Side-chain swaps in a minibinder against a Lysinibacillus regulatory protein

The target is a regulatory protein from Lysinibacillus, possibly a single domain of it: MSSNYVNRYLISFNTYMLQPIQHNTKIFTHVIDKHNELIVTRKPLHVLRKSCLSLGTTYEAAKQSAKLFFGNQHKLPIVVAFDYGYPCIFLPTYSPNSIHNIWIGLHAITNIIPTKTGCIITLKNDKEIELPIQYASISKQFVNASMLYKHYMNERKQLSQDAPYHPPF

The starting design is a 65-residue minibinder: MSELIERLREIKEAVRRKYANETGEEARFGRLAELYIDHLIEKVAKGEKVSLRRVEKLADFFRPR

Folding the sequences together gives this model.
């Protein structure tokens, strides 16, 4: 079973998880996608940053927006893009600067179960990922990402309610 | 200390009421939100610091309409 190696990958609602993997002296990204799994020859934060740029924002702007909503925190959910007005949000499992940080799409999570040593996250494709992160910590990240999602969905509703018609964009 | 725990309990009750009749993804969100608040209550009970700004944000977010 050979891995597909690519040097670019664009995050979408088909993207479920970005996992760091060690490759010699470098860190690459193992991507779990709706359709397949592949390896990007860039580290997870790089993949996230490039995706933000390609989709009309920056990682720094998305992080600042999350900070305005939540205040200063080391682990903040990031809106990578808006697709048809729906925010595509990725939540971290560790600090973004950690070599262990896994980014998980909010849309991809179907279940979270506590274990003795951490938690198990079930993805939309029925993959189960066991993490050594406490259930309370993952629950916090899921709640934060969900609150941010609900926040933007509520603002979208208010914007539509106040306008005589939807903008063409 | 007792005031903060009582406030957190009020927020938990607001979450419970808001999601009481939900199913699927909304019920899961409500359940996980209650568990997170329980975690905060435990931290306060142990004498650990919990951000008042964080508690205020939760209270505002789950405030009944």
């Amino acid at each position: 079973m050979s891995s597909n190696y690519v040097n670019r990958y664009l995050i979408s609602f088909n993207t479920y998880m970005l996992q760091p993997i060690q490759h010699n002296t470098k860190i690459f990204t193992h991507v779990i996608d709706k359709h397949n799994e592949l390896i990007v020859t860039r580290k997870p934060l790089h993949v996230l940053r490039k995706s933000c740029l390609s989709l009309g924002t920056t990682y720094e702007a998305a992080k600042q927006s999350a900070k305005l909503f939540f205040g200063n925190q080391h682990k903040l959910p990031i809106v990578v893009a808006f697709d048809y007005g729906y925010p595509c949000i990725f939540l971290p499992t560790y600090s973004p600067n950690s070599i262990h940080n896994i980014w998980i799409g909010l849309h991809a999570i179907t279940n979270i179960i506590p274990t003795k040593t951490g938690c198990i996250i079930t993805l939309k494709n029925d993959k189960e990922i066991e993490l050594p992160i406490q259930y309370a910590s993952i629950s916090k990240q899921f709640v934060n990402a969900s609150m941010l999602y609900k926040h933007y969905m509520n603002e979208r509703k208010q914007l539509s309610q106040d306008a005589p018609y939807h903008p063409p964009f | 200390m007792s005031e903060l725990i009582e406030r957190l309990r009020e927020i938990k009750e607001a979450v419970r009421r808001k999601y009481a009749n939900e199913t699927g993804e909304e019920a899961r969100f409500g359940r996980l939100a209650e568990l997170y608040i329980d975690h905060l209550i435990e931290k306060v009970a142990k004498g650990e610091k919990v951000s008042l700004r964080r508690v205020e944000k939760l209270a505002d977010f789950f405030r009944p309409r």

The site is largely helical. From the binder's second helix, F29, L32, L35, Y36 and H39 lie along a target helix running from Y135 to K150. On the same binder helix, E26 forms a salt bridge with target K150, and R28 hydrogen-bonds to the backbone of target I109 and T110. From the third helix, L58 and F61 cover target M147, while R54 and K57 hydrogen-bond to target N144 and the F69 backbone, respectively.

All structures and changes in binding described here are computed, and none has been checked by experiment. Each mutant is built from, and compared with, the best design so far, called the incumbent. Swaps always refer to binder residues.

1. F29Y/Y36L/H39F/K57L is predicted to weaken binding. In the incumbent, F29 rests on target V143, S146 and K150, Y36 on K140 and H39 on A136, while K57 bonds to the F69 backbone. Leucine cannot make that bond, and tyrosine brings a hydroxyl to a partly nonpolar patch. The mutant has no reliable modelled placement, however, so no single swap can be blamed.

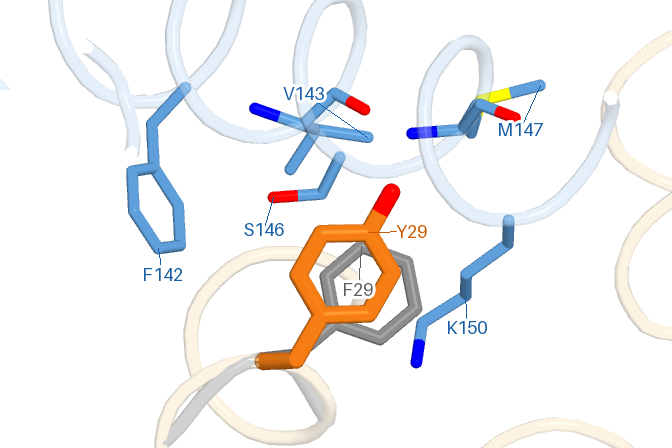
F29Y, with the mutant laid onto the earlier pose, shows the old side chain in gray, the new in orange and target F142, V143, S146, M147 and K150 in blue. In every panel, a dashed line is a polar contact in that particular model; the text counts only contacts that most of the models share.

2. With R28M/F29L/A33R/R65Q, predicted binding is reduced. The swaps remove the arginine that bonds to the target backbone at I109 and T110, shrink F29, and put a long charged chain where A33 grazes target V143. R65 was only marginally in contact with target N154. How the mutant sits is again uncertain, leaving the cause open.

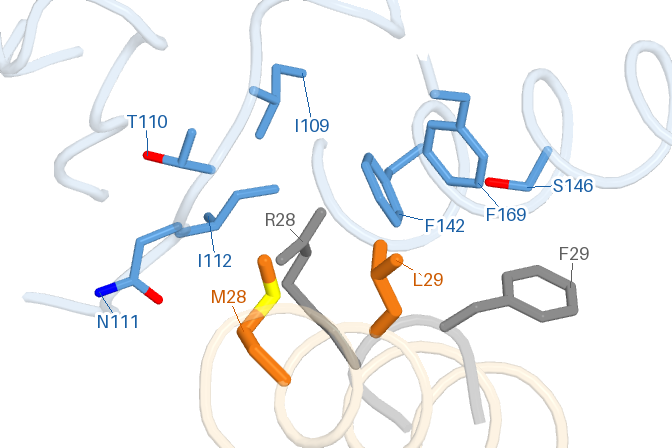
F29L and R28M are shown with target I109, T110, N111, I112, F142 and S146.

3. H39N leaves predicted binding essentially unchanged. Asparagine lies against target A136 as histidine did, which suggests that this small contact does not require a ring. The incumbent stays.

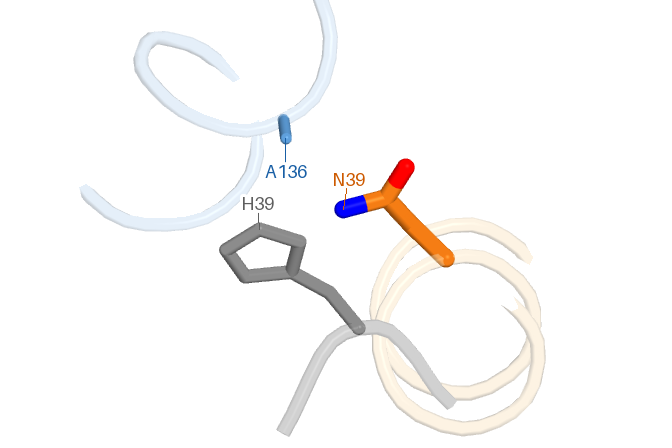
H39N is shown beside target A136.

4. L32A/Y36L ranks about level with the incumbent and is not kept. Alanine still meets target F142 but no longer reaches Y135. Leucine at 36 retains target K140 and adds V143, and binder F29 picks up M147. The nonpolar packing lost and gained may roughly cancel.

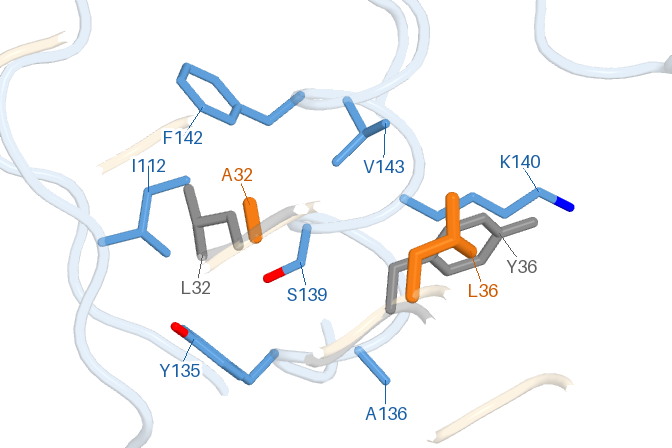
L32A and Y36L are shown with target Y135, S139, K140, F142 and V143.

5. The predicted effect of F61M is negative. The phenylalanine covers target M147 and K150, whose long side chains offer a greasy surface, and the mutant yields no trustworthy pose. Methionine is also hydrophobic, so in this background the broad, rigid ring probably matters.

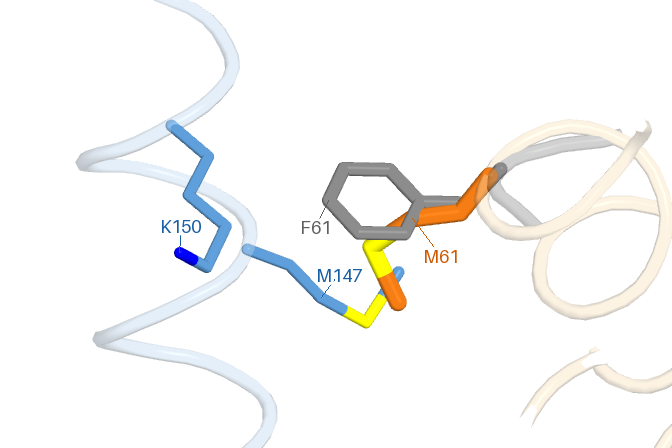
F61M is shown with target M147 and K150, the mutant laid onto the earlier pose.

6. F62Y is predicted to bind much more tightly and becomes the incumbent. F62 had no consistent contact with the target, and the tyrosine only brushes V143, S146 and M147, but the whole binder shifts. Binder K18 now lies against target K150, E22 forms a salt bridge with that lysine, and E25 forms another with target K124. Meanwhile F29 leaves K150, and K57 loses its bond to the F69 backbone. The gain seems to come from the new placement, although the contacts do not reveal why one hydroxyl brings it about.

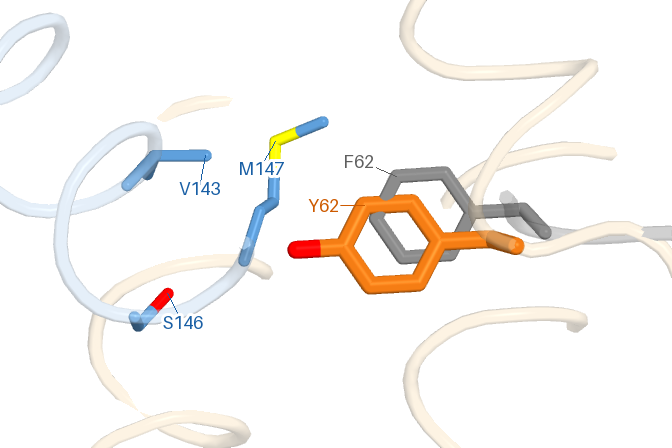
F62Y is shown with target V143, S146 and M147.

7. E25L/F61E ranks lower. Leucine at 25 trades the salt bridge with target K124 for packing on H107 and Y149. Glutamate at 61 only skims target V143, N144 and M147, where the ring had covered F69, M147 and K150. Binder E26 also loses a hydrogen bond to Y149, and Y36 moves from K140 and V143 to Y135. Either swap could be responsible.

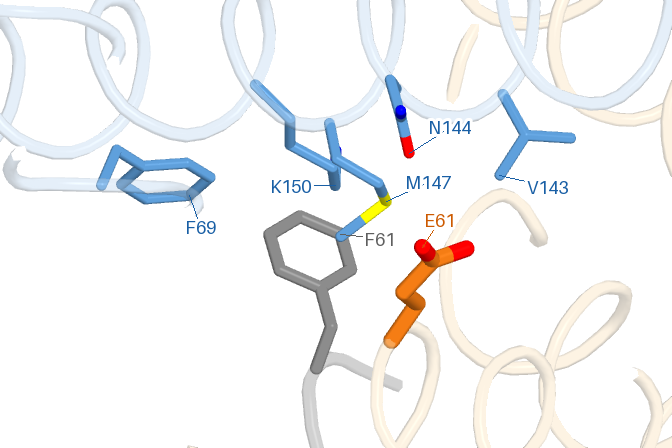
F61E is shown with target F69, V143, N144, M147 and K150.

8. F61E alone is also predicted to weaken binding. Of the ring's three partners, target F69, M147 and K150, glutamate keeps only M147. A smaller, charged side chain appears to cover this surface less well here, which could account for the previous result without implicating E25L.

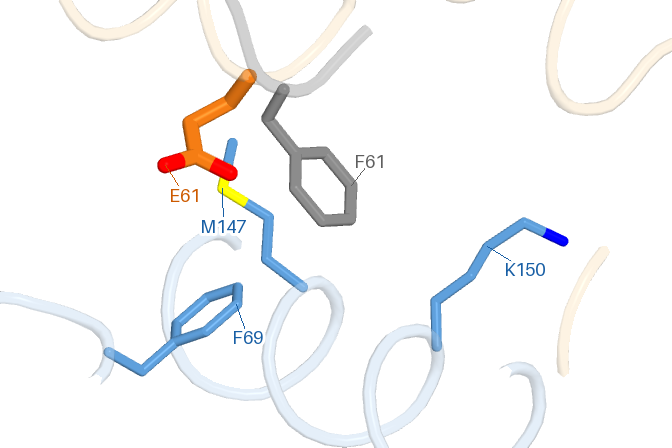
F61E is shown with target F69, M147 and K150.

9. With F29I/A33T/R54H/F61E, predicted binding is improved, and all four swaps are carried forward. Isoleucine at 29 makes only light contact with target F142, S146 and Y149, where phenylalanine packed on these and L106. Threonine at 33 settles against V143, which alanine hardly reached, and histidine at 54 stays on K140 without arginine's bond to N144.

Glutamate at 61 now packs on target F69 and M147 and makes a backbone hydrogen bond with K150. Binder K57 regains its bond to F69 and packs on F69 and M147, while E22 loses its salt bridge and E26 its hold on Y149. Since F61E was unfavorable alone, its companions presumably compensate for it or seat it differently, but none is isolated.

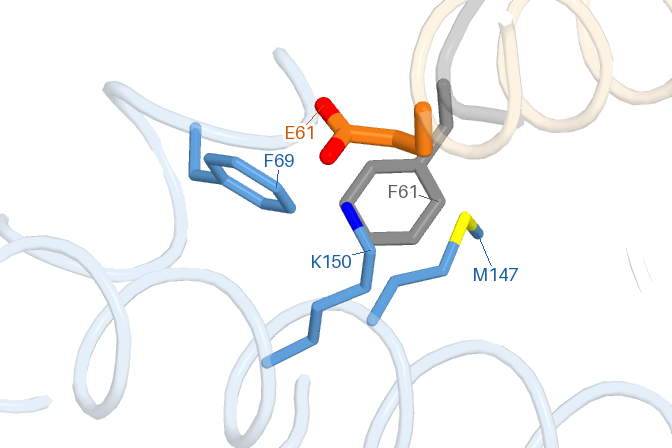
F61E is shown among target F69, M147 and K150.

10. R28N/K57W is predicted to weaken binding sharply. Asparagine keeps the contact with target T110 and adds bonds to the I109 and T110 backbone. Tryptophan retains only F70, giving up lysine's bond to F69 and its packing on F69 and M147. Binder T33 and E61 lose V143 and F69, respectively, and K18 sits close to the like charge of target K150. The bulky indole is the likelier culprit, though the swaps are not separated.

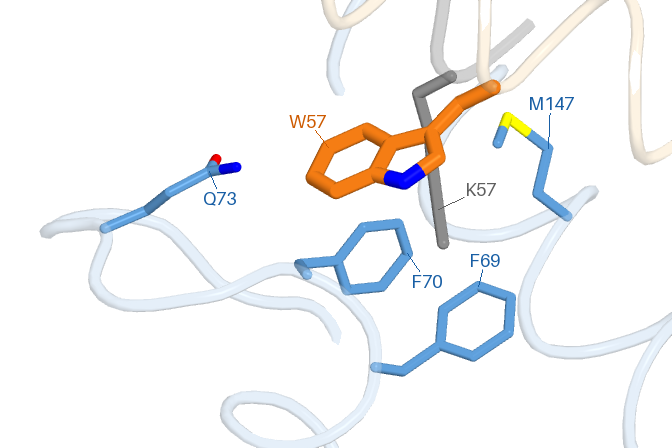
K57W is shown with target F69, F70, Q73 and M147.

11. R28G/L35V ranks far lower. R28 had rested on target T110, whereas L35 only grazed Y135, and the mutant cannot be placed with confidence. Glycine removes the side chain altogether, and both glycine and valine are poorer helix formers than the residues they replace, so the second helix itself may suffer.

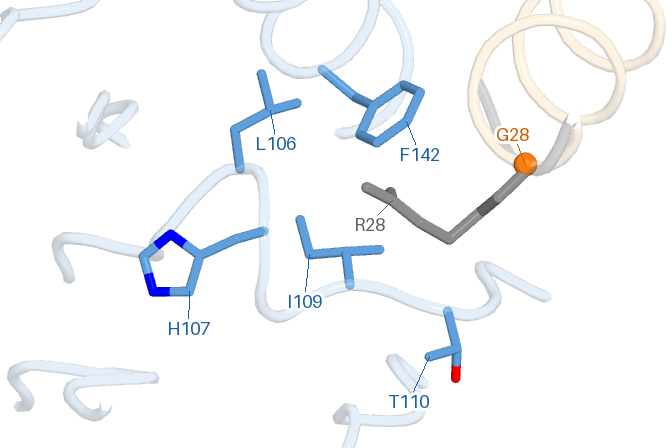
R28G is shown with target L106, H107, I109, T110 and F142, the mutant laid onto the earlier pose.

12. K18Y/E25L is predicted to strengthen binding and becomes the incumbent. Tyrosine lies on target K150 as lysine did, but without bringing a positive charge to it. Leucine gives up the K124 salt bridge to pack on target L106, H107 and Y149, a largely nonpolar and aromatic patch. Binder E26 again bonds to Y149, R28 bonds to the H107 backbone, and I29 closes on S146. Both swaps plausibly help, and their shares are unknown.

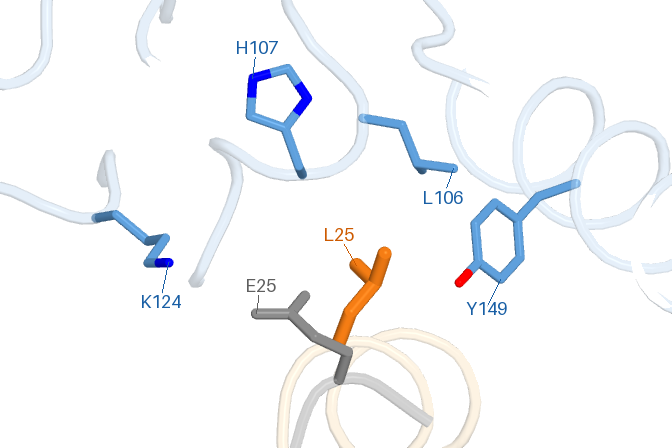
E25L is shown with target L106, H107, K124 and Y149.

13. Y18W makes no appreciable difference to predicted binding and is set aside. The indole rests on target K150 just as the phenol did, so the larger ring apparently finds nothing more to use.

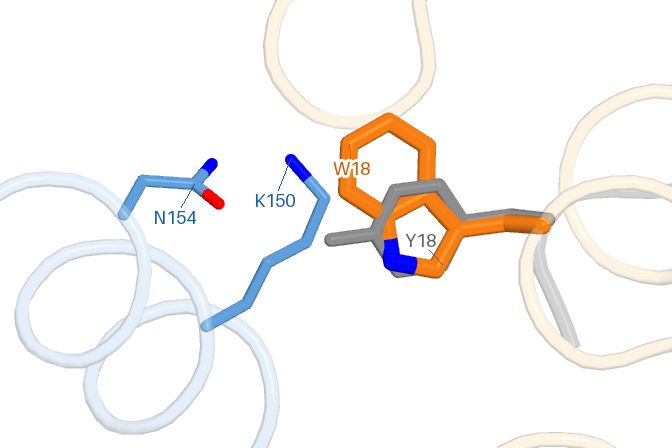
Y18W is shown with target K150 and N154.

14. The predicted effect of E26S/R28Y/L32V/L58F is strongly negative. Serine loses glutamate's bond and packing with target Y149. Tyrosine at 28 abandons H107, I109 and T110 for N111, I112 and F142. Valine at 32 keeps F142 but exchanges N111 for S139, and phenylalanine at 58 adds V143 to M147. Binder L25, though unaltered, loses L106, H107 and Y149. That loss may outweigh the new contacts, but it cannot be traced to one swap.

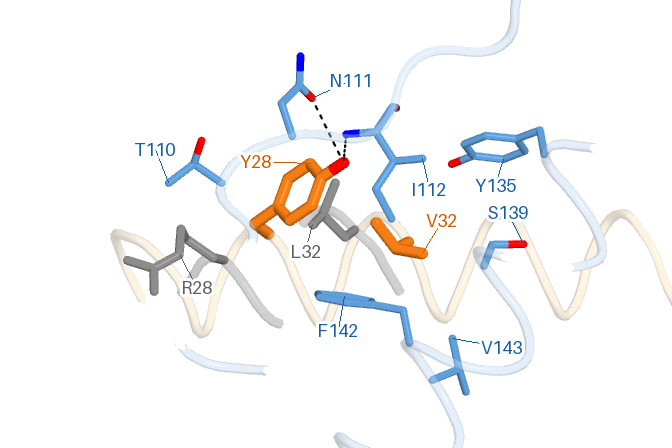
R28Y and L32V are shown with target T110, N111, I112, S139 and F142.

15. Predicted binding is about unchanged with Y18H/L35I, so the incumbent stands. Histidine is another ring that lies on target K150, and isoleucine touches Y135 as lightly as leucine. A hydrogen bond that binder H54 makes to target N144 in the incumbent disappears at no evident cost.

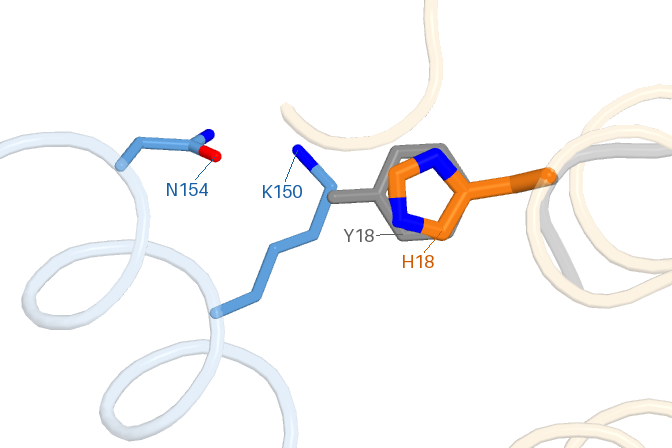
Y18H is shown with target K150 and N154.

16. K57L/E61M ranks alongside the incumbent without displacing it. Leucine keeps target F70 and M147 but loses both the bond and the packing with F69. Methionine preserves glutamate's contacts and adds packing on K150. The changes may offset each other, and neither charge seems essential.

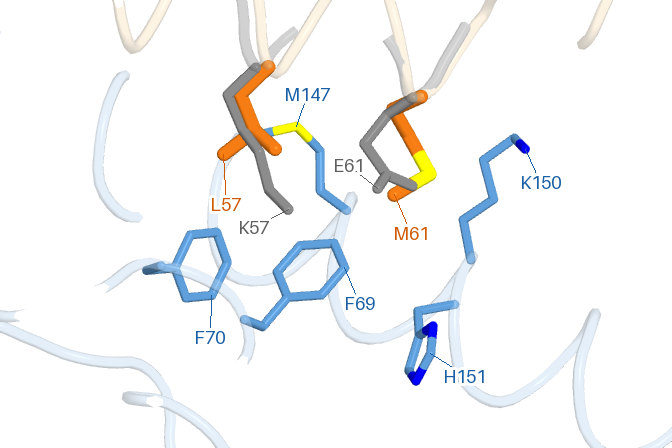
E61M and K57L are shown with target F69, F70, M147 and K150.

17. Y18W/L25W is predicted to bind more weakly. W18 stays on target K150, and W25 meets the same L106, H107 and Y149 as leucine. However, binder R28 loses its bond to the H107 backbone, and R31 its bond to target N111. Because Y18W was neutral alone, L25W is the probable cause, perhaps because the indole is too large to let the helix sit closely.

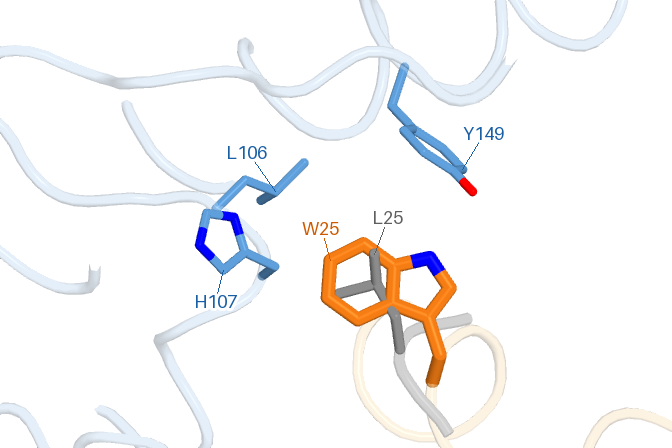
L25W is shown with target L106, H107 and Y149.

18. E26P/R28M has little predicted effect and is not retained. Proline loses the contact with target Y149, and methionine rests on T110 without arginine's bonds to the H107 and I109 backbone. These polar contacts therefore look dispensable here, and proline may be tolerated because it falls near the start of the helix.

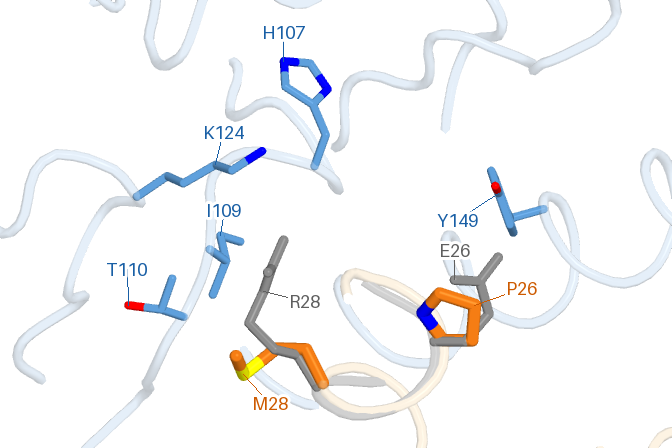
R28M and E26P are shown with target H107, I109, T110 and Y149.

The best design overall is mutant 12, which carries K18Y/E25L/F29I/A33T/R54H/F61E/F62Y. It has a confidently modelled interface and ranks far higher than the start: MSELIERLREIKEAVRRYYANETGLEARIGRLTELYIDHLIEKVAKGEKVSLRHVEKLADEYRPR

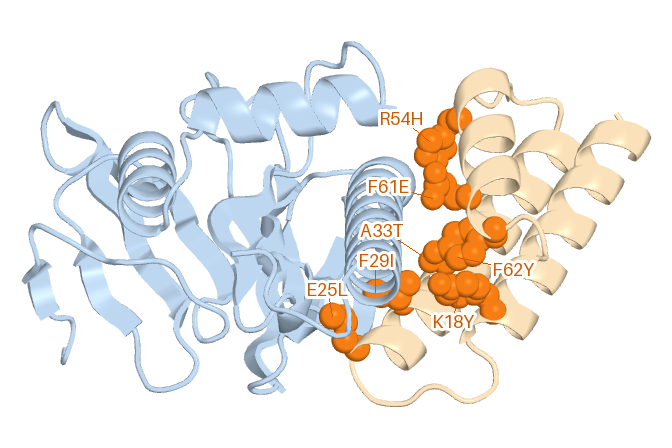
The final complex is shown with the target in pale blue, the binder in pale orange and the side chains that differ from the start as orange spheres.

The predictions favor a binder whose second helix packs closely along the target. A medium-sized hydrophobic residue at 25 suits target L106, H107 and Y149. Compact I29 and T33 cover F142, S146, Y149 and V143, with L32 and Y36 extending the contact to N111, S139 and K140. Position 28 accepts arginine or methionine against T110, whereas the mutants with glycine, asparagine or tyrosine there, each carrying other swaps too, rank far lower.

Around target K150, the predictions favor tyrosine at binder position 62, the one single swap to give a large gain, and accept tyrosine, tryptophan or histidine at 18. Positions 57, 58 and 61 cover target F69, F70 and M147. Lysine or leucine serves at 57, beside L58. Position 61 depends on its background, preferring phenylalanine in the earlier designs but accepting glutamate or methionine in the later ones.

The changes to avoid are tryptophan at 25, probably tryptophan at 57, replacing F61 with glutamate or methionine on its own, and combinations that pull L25 off its patch. Several individual hydrogen bonds can be lost at little predicted cost, so side chains that fit the nonpolar surfaces appear to matter more than added polar contacts.